Student: The target is a pyridoxamine 5'-phosphate oxidase family protein from Nitrososphaerota, a group of archaea, and the sequence may be only one domain of it. The binder is a designed miniprotein of 86 residues.
Target sequence: MKGSNKQVKFTKKEVSFLIENEVCRVATSHNDIPHIVPVNYIHENDFLYFATDYNTKKYKNLEKNKRIAVIIDVYNSSLNNKAVVIQGTADLVETGEEFKRLYKIFERKFEWVRNDPWRGGEAPFVKVQSGNKVSWGLEDS
Starting binder sequence: MTLREKLMRLAAQAAKKQGMTLREFLKANSPLGDLIEKAKADDVTDEDLENLLENGDFSRGDFSSSYGLTSKIVRQLKREWREVKQ

Structure prediction before any mutation:
């Protein structure tokens, strides 16, 4: 019997929520020192992706520790607060066909890409594979 | 040239390249505009500004403004500042 499949599938409501939003908060750590910042992301085929730079705290943390946590949330103080919380691992996409594909998606979606273009090898995308997830508030009325 | 002066120069150069006034450019790149406003205070040192830049961890993919040039300018600023300190 083969071991369990580790790939997490998001529900349709989770995917809709992830697609409707553009900002997540990514948590990384090294030596038990946590770091968290917001980034633009995309969702594709149950992976999340964001761009970064090599000379950053988040990259240096991920270089030493591939564990990552991610939250996407919408706060409404009076009503339905929404969130998707993810724990997973990060891989880098630095060059090649996967980089070129992601670059076109980011370039189409985000103006900052068009204003500050780059090529494979200059800065990485981070690919987040979700290991655990939980969500709430995603039931539409 | 202080770190503040380099930041101001790089922001002005970027605004000109985009065909914008500095004021328009900073509004379109709000983390950069906020950094510049903080840097104008008389009591902000180069070390204070370095700490602000480190804590912000600006990179490609941050959710800054619609123009998104904060990380480019910060990358260039960090390169130039490292050379001055050495």
């Amino acid at each position: 019997m083969k071991g369990s499949n580790k790939q997490v599938k998001f529900t349709k409501k989770e995917v809709s929520f992830l697609i409707e939003n553009e900002v997540c908060r990514v948590a990384t750590s090294h030596n038990d020192i946590p770091h968290i910042v917001p980034v633009n992301y995309i969702h594709e085929n149950d992976f999340l992706y964001f761009a970064t730079d090599y000379n950053t705290k988040k990259y240096k943390n991920l270089e030493k520790n591939k564990r990552i946590a991610v939250i996407i949330d919408v706060y409404n103080s009076s009503l339905n607060n929404k969130a998707v919380v993810i724990q997973g691992t990060a891989d880098l996409v630095e060059t090649g066909e996967e980089f070129k594909r992601l670059y076109k998606i980011f370039e189409r979606k985000f103006e900052w890409v068009r204003n500050d273009p780059w090529r494979g090898g200059e800065a990485p995308f981070v690919k987040v594979q979700s290991g655990n997830k939980v969500s709430w508030g995603l039931e539409d009325s | 040239m202080t770190l503040r002066e380099k930041l101001m120069r790089l922001a002005a150069q970027a605004a000109k390249k985009q065909g914008m006034t500095l004021r328009e450019f900073l509004k379109a790149n709000s983390p950069l505009g906020d950094l510049i406003e903080k840097a104008k205070a008389d009591d902000v040192t180069d070390e204070d500004l370095e700490n602000l830049l480190e804590n912000g961890d600006f990179s490609r993919g941050d959710f800054s403004s619609s123009y998104g040039l904060t990380s480019k300018i910060v990358r260039q600023l960090k390169r130039e500042w490292r050379e001055v300190k050495q």
Which part of the target does the binder sit on?

Tutor: It covers a patch where strands, loops and a short helical stretch meet. The strands supply Val23, His35, Val37, Pro38, Val39 and Asn40, which are mostly nonpolar. Beside them is a positive cluster, Lys57, Lys58 and Lys60. Further round are the acidic Asp53 and Asp116, with Trp112, Trp118 and Ala123 nearby. So the site offers grease, positive charge and negative charge close together. Everything we discuss, structures and binding effects alike, is computed; none of it has been measured.

Student: The first round is p.Arg60Ile + p.Phe63Tyr. In the starting binder, loop residue Arg60 forms a salt bridge with the target's Asp53, bonds to it through its backbone as well, and lies against Trp118 and Ala123. Phe63 rests on Val23 and Pro38. Is the double mutant a better binder than the incumbent?

Tutor: No, it's predicted to be a much poorer binder, and the incumbent stays. The model no longer settles on a believable placement, so there are no new contacts to read. A likely reason is that isoleucine has no charge to offer Asp53, though this round can't separate the two mutations.

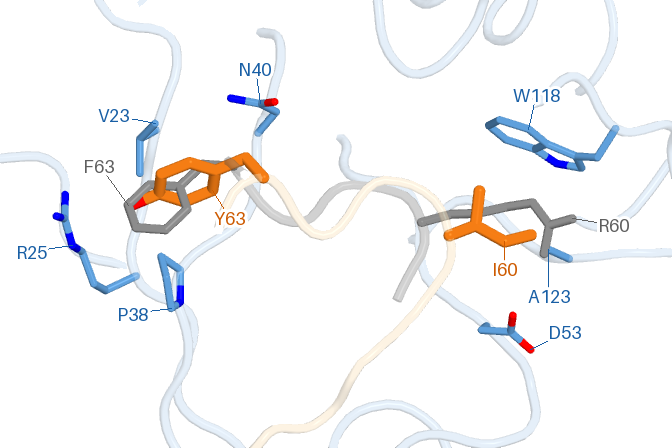
Close-up of p.Arg60Ile + p.Phe63Tyr, with old side chains in gray, new ones in orange, and target residues including Val23, Pro38, Asp53 and Trp118 in blue. Here and below, any dashes link polar atoms that lie close in one sampled model; the text follows the consensus of the predictions, so the two can differ.

Student: Next is p.Asp57Arg + p.Ser59Phe. Asp57 has a salt bridge with the target's Lys58, hydrogen bonds around Lys57 and Lys58, and contact with His35 and Thr56. Ser59 sits against Thr52 and Asp53 and hydrogen-bonds to Lys58. Affinity-enhancing, affinity-reducing or affinity-neutral?

Tutor: Affinity-reducing by prediction, and strongly so. The incumbent is unchanged. Again the computed complex has no trustworthy arrangement. Arginine probably hurts by bringing positive charge to a lysine-rich spot, but the phenylalanine may share the blame.

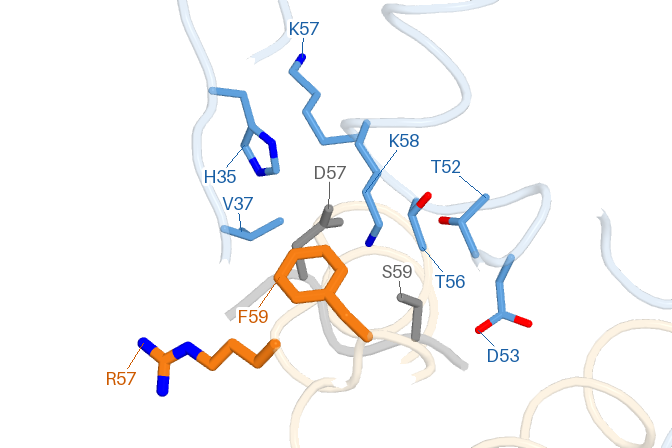
Close-up of p.Asp57Arg + p.Ser59Phe, with target residues including His35, Asp53, Lys57 and Lys58.

Student: Then p.Asp57Glu + p.Gly68Thr, which keeps the negative charge at 57. Gly68 only grazes the target's Trp112, while Asp57 has the lysine contacts you just heard. Does the binder become less sticky toward the target?

Tutor: Yes, much less sticky, according to the prediction, so the incumbent holds. The binding arrangement is lost once more. Glutamate has the same charge as aspartate but is longer, so length may matter here. The threonine arrived at the same time, and the cause stays open.

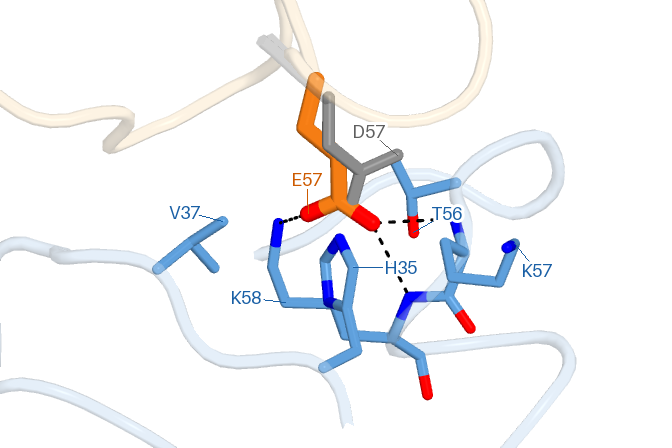
Close-up of p.Asp57Glu in the p.Asp57Glu + p.Gly68Thr variant, with target residues His35, Val37, Thr56, Lys57 and Lys58.

Student: This round has a single mutation, p.Arg60Val, at the arginine that pairs with Asp53 and lies by Trp118 and Ala123. Does it beat the incumbent?

Tutor: No, the predictions make it a far poorer binder, and the incumbent remains. No dependable placement comes out. Since nothing else changed, losing this arginine is enough to spoil the prediction. Valine, like isoleucine, can't form a salt bridge with Asp53, which is the likely reason.

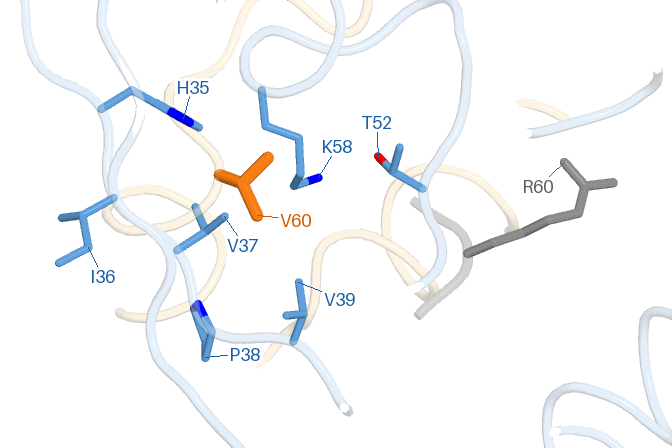
Close-up of p.Arg60Val, with the variant laid onto the earlier design's pose and target residues including His35, Val37, Pro38 and Lys58.

Student: Another single one: p.Ser59Leu, replacing the serine that touches Thr52 and Asp53 and hydrogen-bonds to Lys58. How would you categorise it?

Tutor: Affinity-reducing, with a large predicted drop. The incumbent stays in place. The model finds no convincing complex. Leucine is bulkier than serine and has no polar group for Lys58, so either size or lost polarity could be behind it.

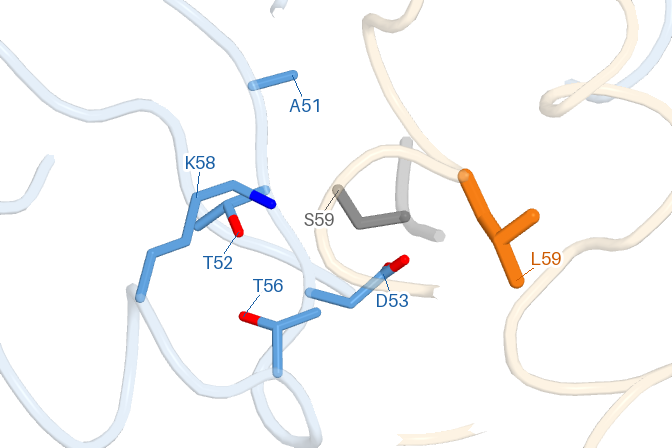
Close-up of p.Ser59Leu, with target residues Ala51, Thr52, Asp53, Thr56 and Lys58.

Student: Back to position 57, with p.Asp57Thr alone. The aspartate still has its salt bridge with Lys58 and its hydrogen bonds around Lys57 and Lys58. Is the threonine version less sticky?

Tutor: Yes, it's predicted to be far less sticky, and the incumbent is kept. The interface can't be placed with any confidence. Threonine is polar but uncharged, so the probable loss is the attraction to Lys58.

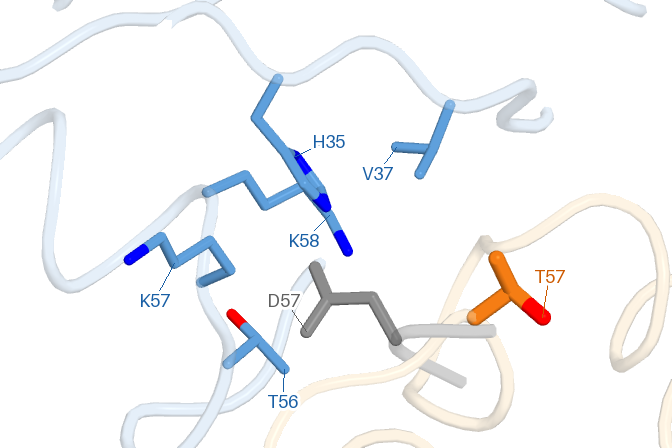
Close-up of p.Asp57Thr, with target residues His35, Val37, Thr56, Lys57 and Lys58.

Student: Now p.Ser59Glu + p.Lys72Leu. Ser59 has its Lys58 hydrogen bond and its place beside Thr52 and Asp53. Lys72, on the last helix, lies against the target's Asp116. Is this pair the better binder?

Tutor: No, it's expected to be a much poorer one, so the incumbent doesn't change. Here too the computed pose falls apart. Glutamate may be drawn to Lys58, but it also brings a negative charge close to Asp53, a plausible problem. The loss of Lys72's positive charge near Asp116 can't be ruled out either.

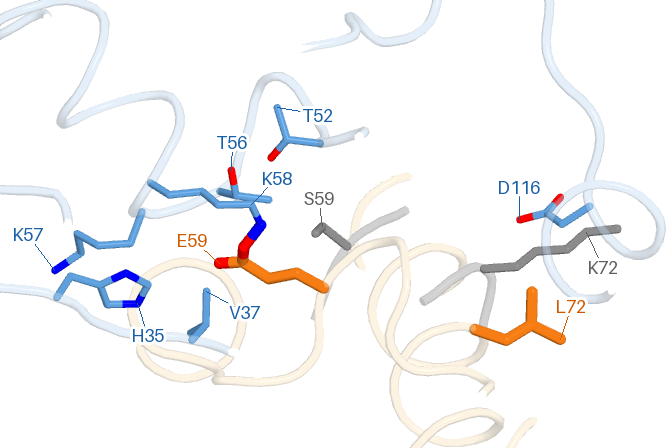
Close-up of p.Ser59Glu + p.Lys72Leu, with target residues including Thr52, Lys57, Lys58 and Asp116.

Student: Next is p.Asn55Leu, on a helix just before the contact loop. Asn55 has no steady contact with the target. Enhancing, reducing or neutral?

Tutor: Affinity-enhancing, by a clear predicted margin, and this version becomes the incumbent. The backbone at Leu55 now hydrogen-bonds to the target's His35. Elsewhere, the binder's Glu54 gains a salt bridge with Lys57, Arg75 lies against Asp53, and Lys78 hydrogen-bonds to the backbone of the target's own Asn55. Leu69 lets go of Asn115. The leucine side chain itself shows no steady contact, so its benefit is probably indirect.

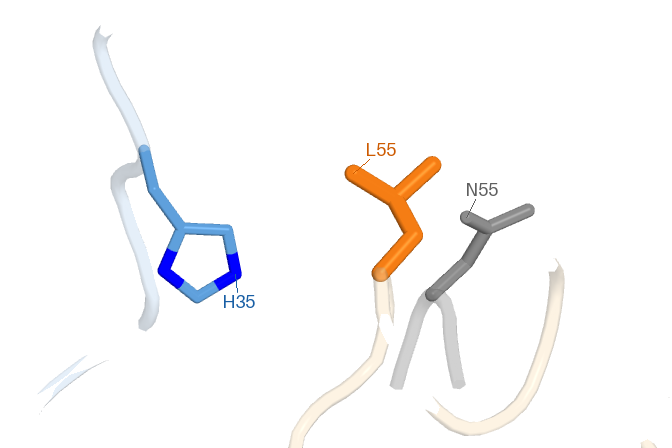
Close-up of p.Asn55Leu, with target residue His35.

Student: With Leu55 in place, the next round is p.Ser66Thr + p.Lys72His. Ser66 merely brushes Trp112, and Lys72 rests on Asp116. Does the binder lose stickiness?

Tutor: Yes, a great deal of it in the prediction, and the Leu55 incumbent stays. Thr66 now just reaches Asn115, and His72 has only a faint touch on Asp116. The Glu54 salt bridge with Lys57 and Arg75's contact with Asp53 disappear. Histidine is a less reliable positive charge than lysine, which may weaken the pull toward Asp116, but the two mutations aren't separated.

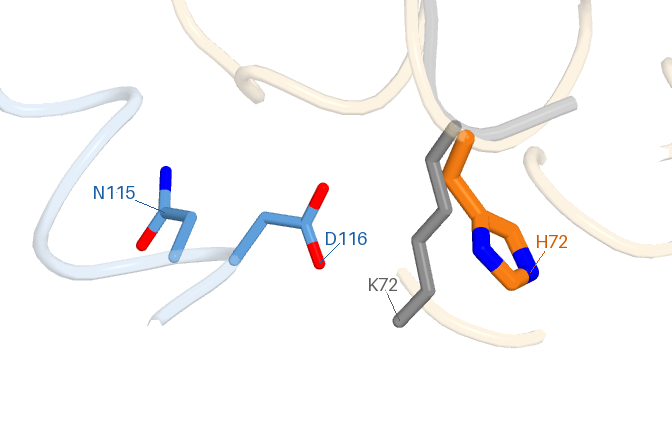
Close-up of p.Lys72His in the p.Ser66Thr + p.Lys72His variant, with target residues Asn115 and Asp116.

Student: What about p.Ser66Gln alone, where the serine only brushes Trp112? Is it better than the incumbent?

Tutor: No, it's a poorer binder by prediction, though the drop is smaller than in the previous round. The incumbent holds. Gln66 just skims Glu111, and two salt bridges vanish elsewhere: Glu54 with Lys57, and Arg75 with Asp53. The longer side chain finds no firm partner, which probably leaves nothing to offset those losses.

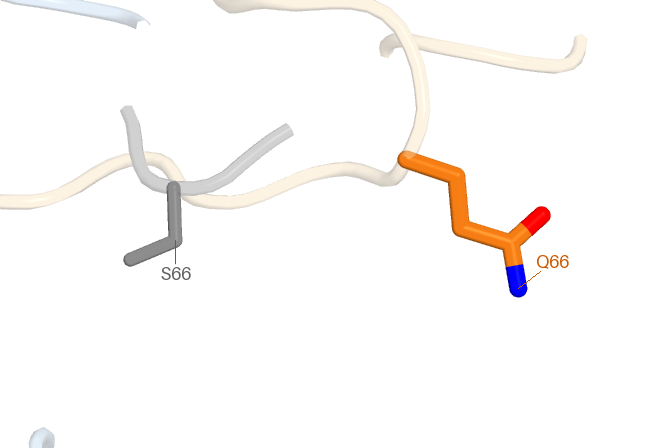
Close-up of p.Ser66Gln, with the old binder laid onto the new pose and no target residue close enough to be drawn.

Student: Then p.Gly61Tyr. Gly61 pairs with the target's Asn40, backbone to backbone. Which category?

Tutor: Affinity-reducing, and heavily, in the predictions. The incumbent stands. Yet Tyr61 gathers contacts with Asp53, Trp112, Trp118 and Ala123, while Arg60 gains a salt bridge with Asp116 and Asp62 gains one with Lys58. Against that, the backbone pairing with Asn40 is gone, as is Glu54's salt bridge with Lys57. Probably the large side chain doesn't fit where glycine let the two backbones meet.

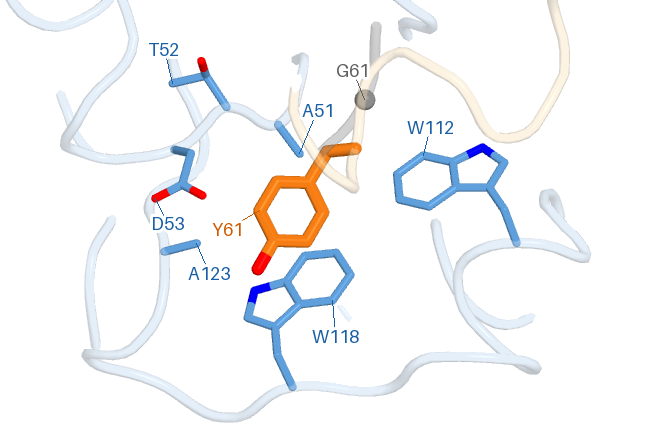
Close-up of p.Gly61Tyr, with target residues including Asp53, Trp112, Trp118 and Ala123.

Student: Now p.Ser65Ala + p.Ser66Gln. Ser65 has no steady contact, and Ser66 just brushes Trp112. Is this one less sticky?

Tutor: Yes, far less sticky as modelled, so the incumbent remains. Neither new residue holds on to the target. The Glu54 salt bridge, Arg75's contact with Asp53 and Lys78's hydrogen bond all go. Glutamine alone costs less than this, so the alanine may add harm, but the contacts don't show how.

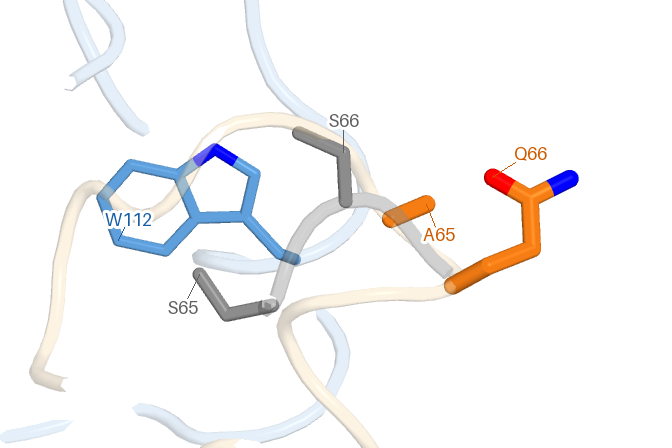
Close-up of p.Ser65Ala + p.Ser66Gln, with the old binder laid onto the new pose and target residue Trp112.

Student: Next is p.Asp62Trp + p.Ser65Val. Asp62 lightly touches Pro38 and Val39, and Ser65 has no steady contact. Does the pair improve on the incumbent?

Tutor: No, it's predicted to bind less well, by a plain margin, and the incumbent stays. Trp62 does lie against Pro38, but Val65 finds nothing and Glu54 loses its salt bridge with Lys57. One nonpolar contact apparently doesn't repay the change, and which mutation costs more is unknown.

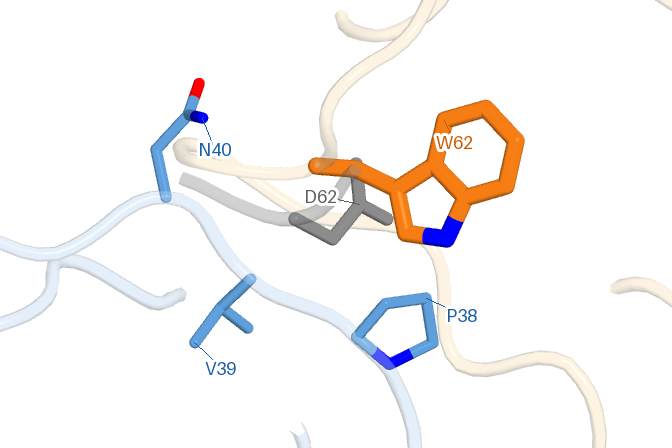
Close-up of p.Asp62Trp in the p.Asp62Trp + p.Ser65Val variant, with target residues Pro38, Val39 and Asn40.

Student: Glutamine at 66 returns in p.Phe63Val + p.Ser66Gln. Phe63 rests on Val23 and Pro38, and Ser66 still only brushes Trp112. How do you categorise it?

Tutor: Affinity-enhancing, a clear gain in the prediction, and this becomes the incumbent. Val63 touches Val23, Pro38 and Val39, and its backbone pairs with that of Pro38. Gln66 now hydrogen-bonds to Asn40. Asp62 gains a salt bridge with Lys58, while Asp57 gives up a backbone hydrogen bond there. Gln66 alone was a step down, so Val63 makes the difference when Gln66 is present. Its smaller size may let the loop sit closer to the strand. Valine without the glutamine is untested.

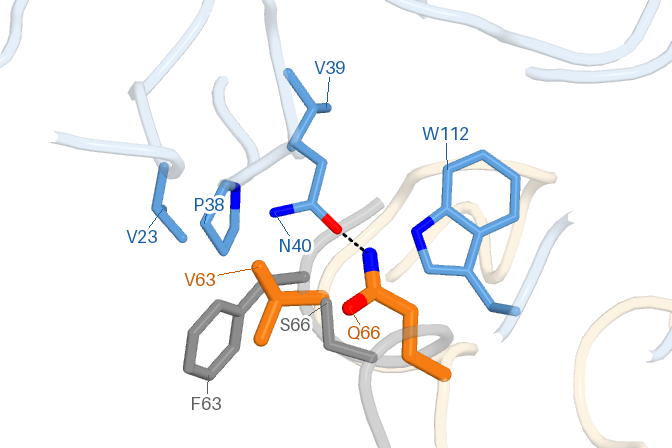
Close-up of p.Phe63Val + p.Ser66Gln, with target residues Val23, Pro38, Val39, Asn40 and Trp112.

Student: On top of that comes p.Asp42Pro + p.Asp62Ser. Asp42 is in a loop with no steady target contact, but Asp62 now has that salt bridge with Lys58. Does the binder become less sticky?

Tutor: No, it's predicted to become stickier, by a clear step, and it takes over as incumbent. Pro42 still touches nothing, and Ser62 only grazes Pro38 and Val39. Glu54 now hydrogen-bonds to the backbone of Lys57. Asp57 turns from His35 and Thr56 toward Val37 and keeps its salt bridge with Lys58. So the charge at 62 looks dispensable while Asp57 serves Lys58. The contacts don't fully explain the gain, or say which mutation brings it.

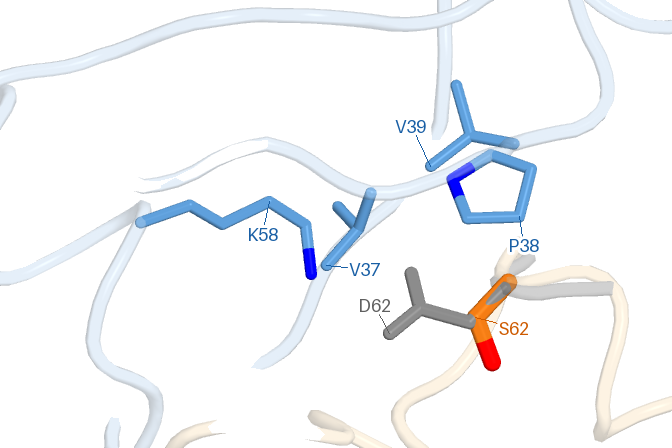
Close-up of p.Asp62Ser in the p.Asp42Pro + p.Asp62Ser variant, with target residues Val37, Pro38, Val39 and Lys58.

Student: Next, p.Glu54Tyr. Glu54 hydrogen-bonds to His35 through its backbone and to the backbone of Lys57 through its side chain. Is tyrosine better?

Tutor: No, they're predicted to be on par, so the incumbent is retained. Tyr54 swaps the old bonds for a hydrogen bond to the target's Asn55 and contact with Asn55 and Thr56, and Gln66 settles against Trp112. The new contacts seem to make up for the lost ones.

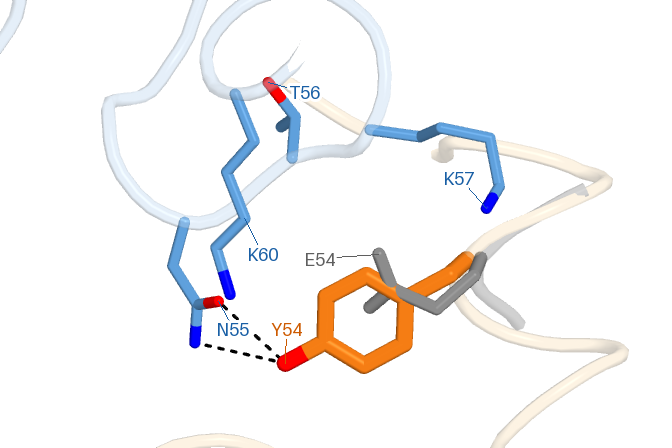
Close-up of p.Glu54Tyr, with target residues Asn55, Thr56, Lys57 and Lys60.

Student: And p.Glu54Asp, with the same glutamate contacts at stake?

Tutor: Affinity-neutral in the predictions, and the incumbent carries on. Asp54 keeps the backbone hydrogen bond to His35 and lies against Lys57. It is shorter than glutamate but equally negative, which probably suits the lysines about as well.

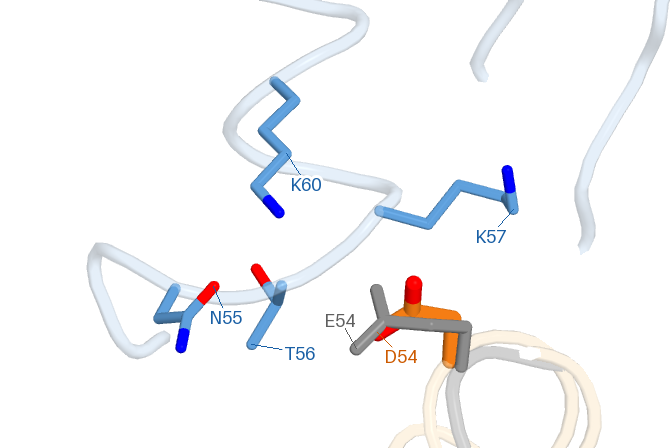
Close-up of p.Glu54Asp, with target residues Asn55, Thr56, Lys57 and Lys60.

Student: Then p.Glu54Trp + p.Asp57Glu. Glu54 has its bonds to His35 and Lys57, and Asp57 has Val37 and the Lys58 salt bridge. Is the result less sticky?

Tutor: Yes, less sticky by prediction, a plain loss, and the incumbent stays. On paper the contacts look richer. Trp54 covers Asn55, Thr56, Lys57 and Lys60, while Glu57 keeps the Lys58 salt bridge, adds hydrogen bonds to the backbone of Lys57 and Lys58, and touches His35 and Thr56. The contacts don't explain the drop, and neither mutation can be singled out.

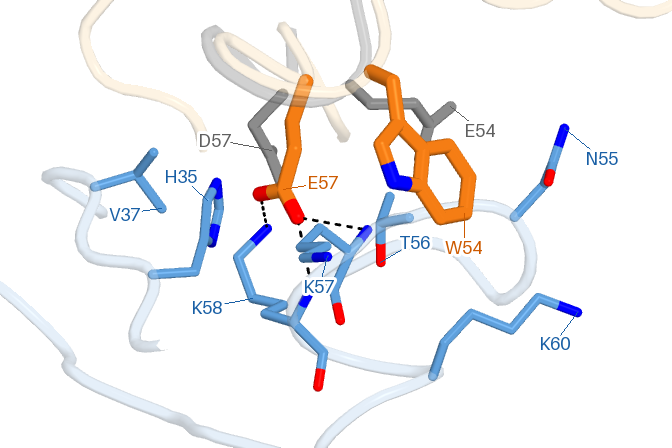
Close-up of p.Glu54Trp + p.Asp57Glu, with target residues including His35, Asn55, Lys57, Lys58 and Lys60.

Student: Now p.Asp57Gly, which removes the side chain that reaches Val37 and Lys58. Is it a better binder than the incumbent?

Tutor: No, the prediction is a much poorer binder, and the incumbent is kept. Gly57 has no steady contact with the target, and Val63's added touch on Val39 doesn't compensate. With no side chain, glycine can't provide the negative charge that meets Lys58, the likeliest reason.

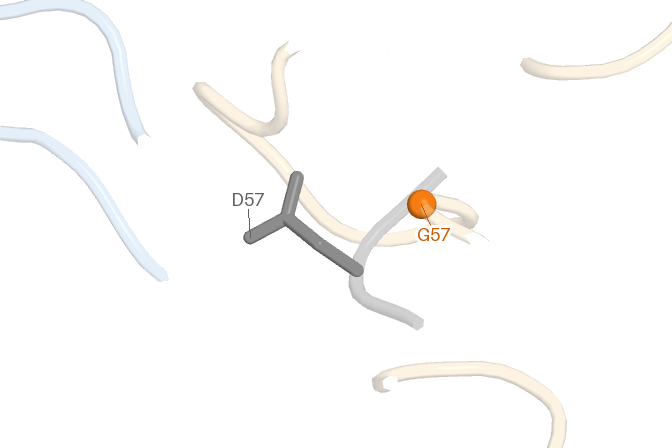
Close-up of p.Asp57Gly, with the old binder laid onto the new pose and no target residue close enough to be drawn.

Student: Which design comes out on top overall?

Tutor: The one with p.Asp42Pro + p.Asp62Ser, which also carries Leu55, Val63 and Gln66. It's predicted to bind far better than the starting design, though whether it really binds is unknown.
Final binder sequence: MTLREKLMRLAAQAAKKQGMTLREFLKANSPLGDLIEKAKAPDVTDEDLENLLELGDFSRGSVSSQYGLTSKIVRQLKREWREVKQ

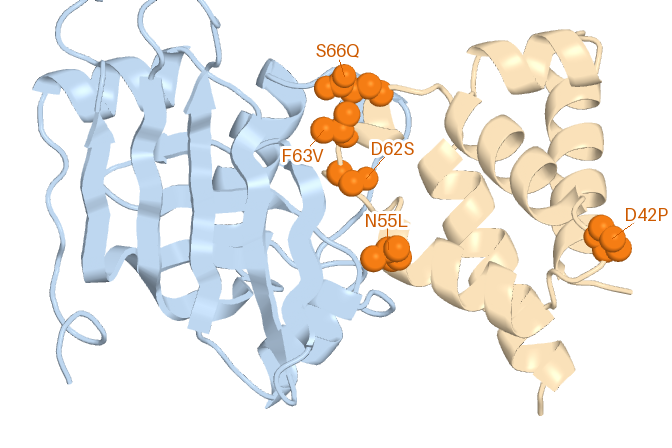
The whole final complex, target in pale blue and binder in pale orange, with side chains that differ from the start shown as orange spheres.

Student: So what does this target want from a binder?

Tutor: The predictions favor a loop, roughly residues 57 to 63, with a specific job at most positions. Position 57 wants aspartate facing Lys58: threonine and glycine each fail alone, and arginine and glutamate fail in company. Position 60 wants arginine for Asp53, since valine alone is enough to lose the pose. Position 59 favors a small polar serine; leucine fails alone, and phenylalanine and glutamate fail alongside other changes. Position 61 favors glycine, whose backbone meets Asn40, over tyrosine, the only alternative tried.

Student: And the positions around those?

Tutor: At 63, a compact nonpolar valine suits Val23 and Pro38, at least with glutamine at 66. That glutamine depends on its surroundings, as it lowers the prediction when Phe63 is still there. Position 54 is tolerant: glutamate, aspartate and tyrosine come out level. Leucine at 55 helps without a steady side-chain contact. Lysine at 72, near Asp116, is probably worth keeping, but its replacements were never tested alone. The same doubt covers serine at 65, and proline at 42 with serine at 62.

Student: What should I avoid?

Tutor: The predictions argue against removing the charges that face Lys58 and Asp53, and against bulk at 59 or 61. They also warn against counting contacts as proof: Tyr61, and Trp54 with Glu57, all gain contacts in variants that are predicted to bind less well.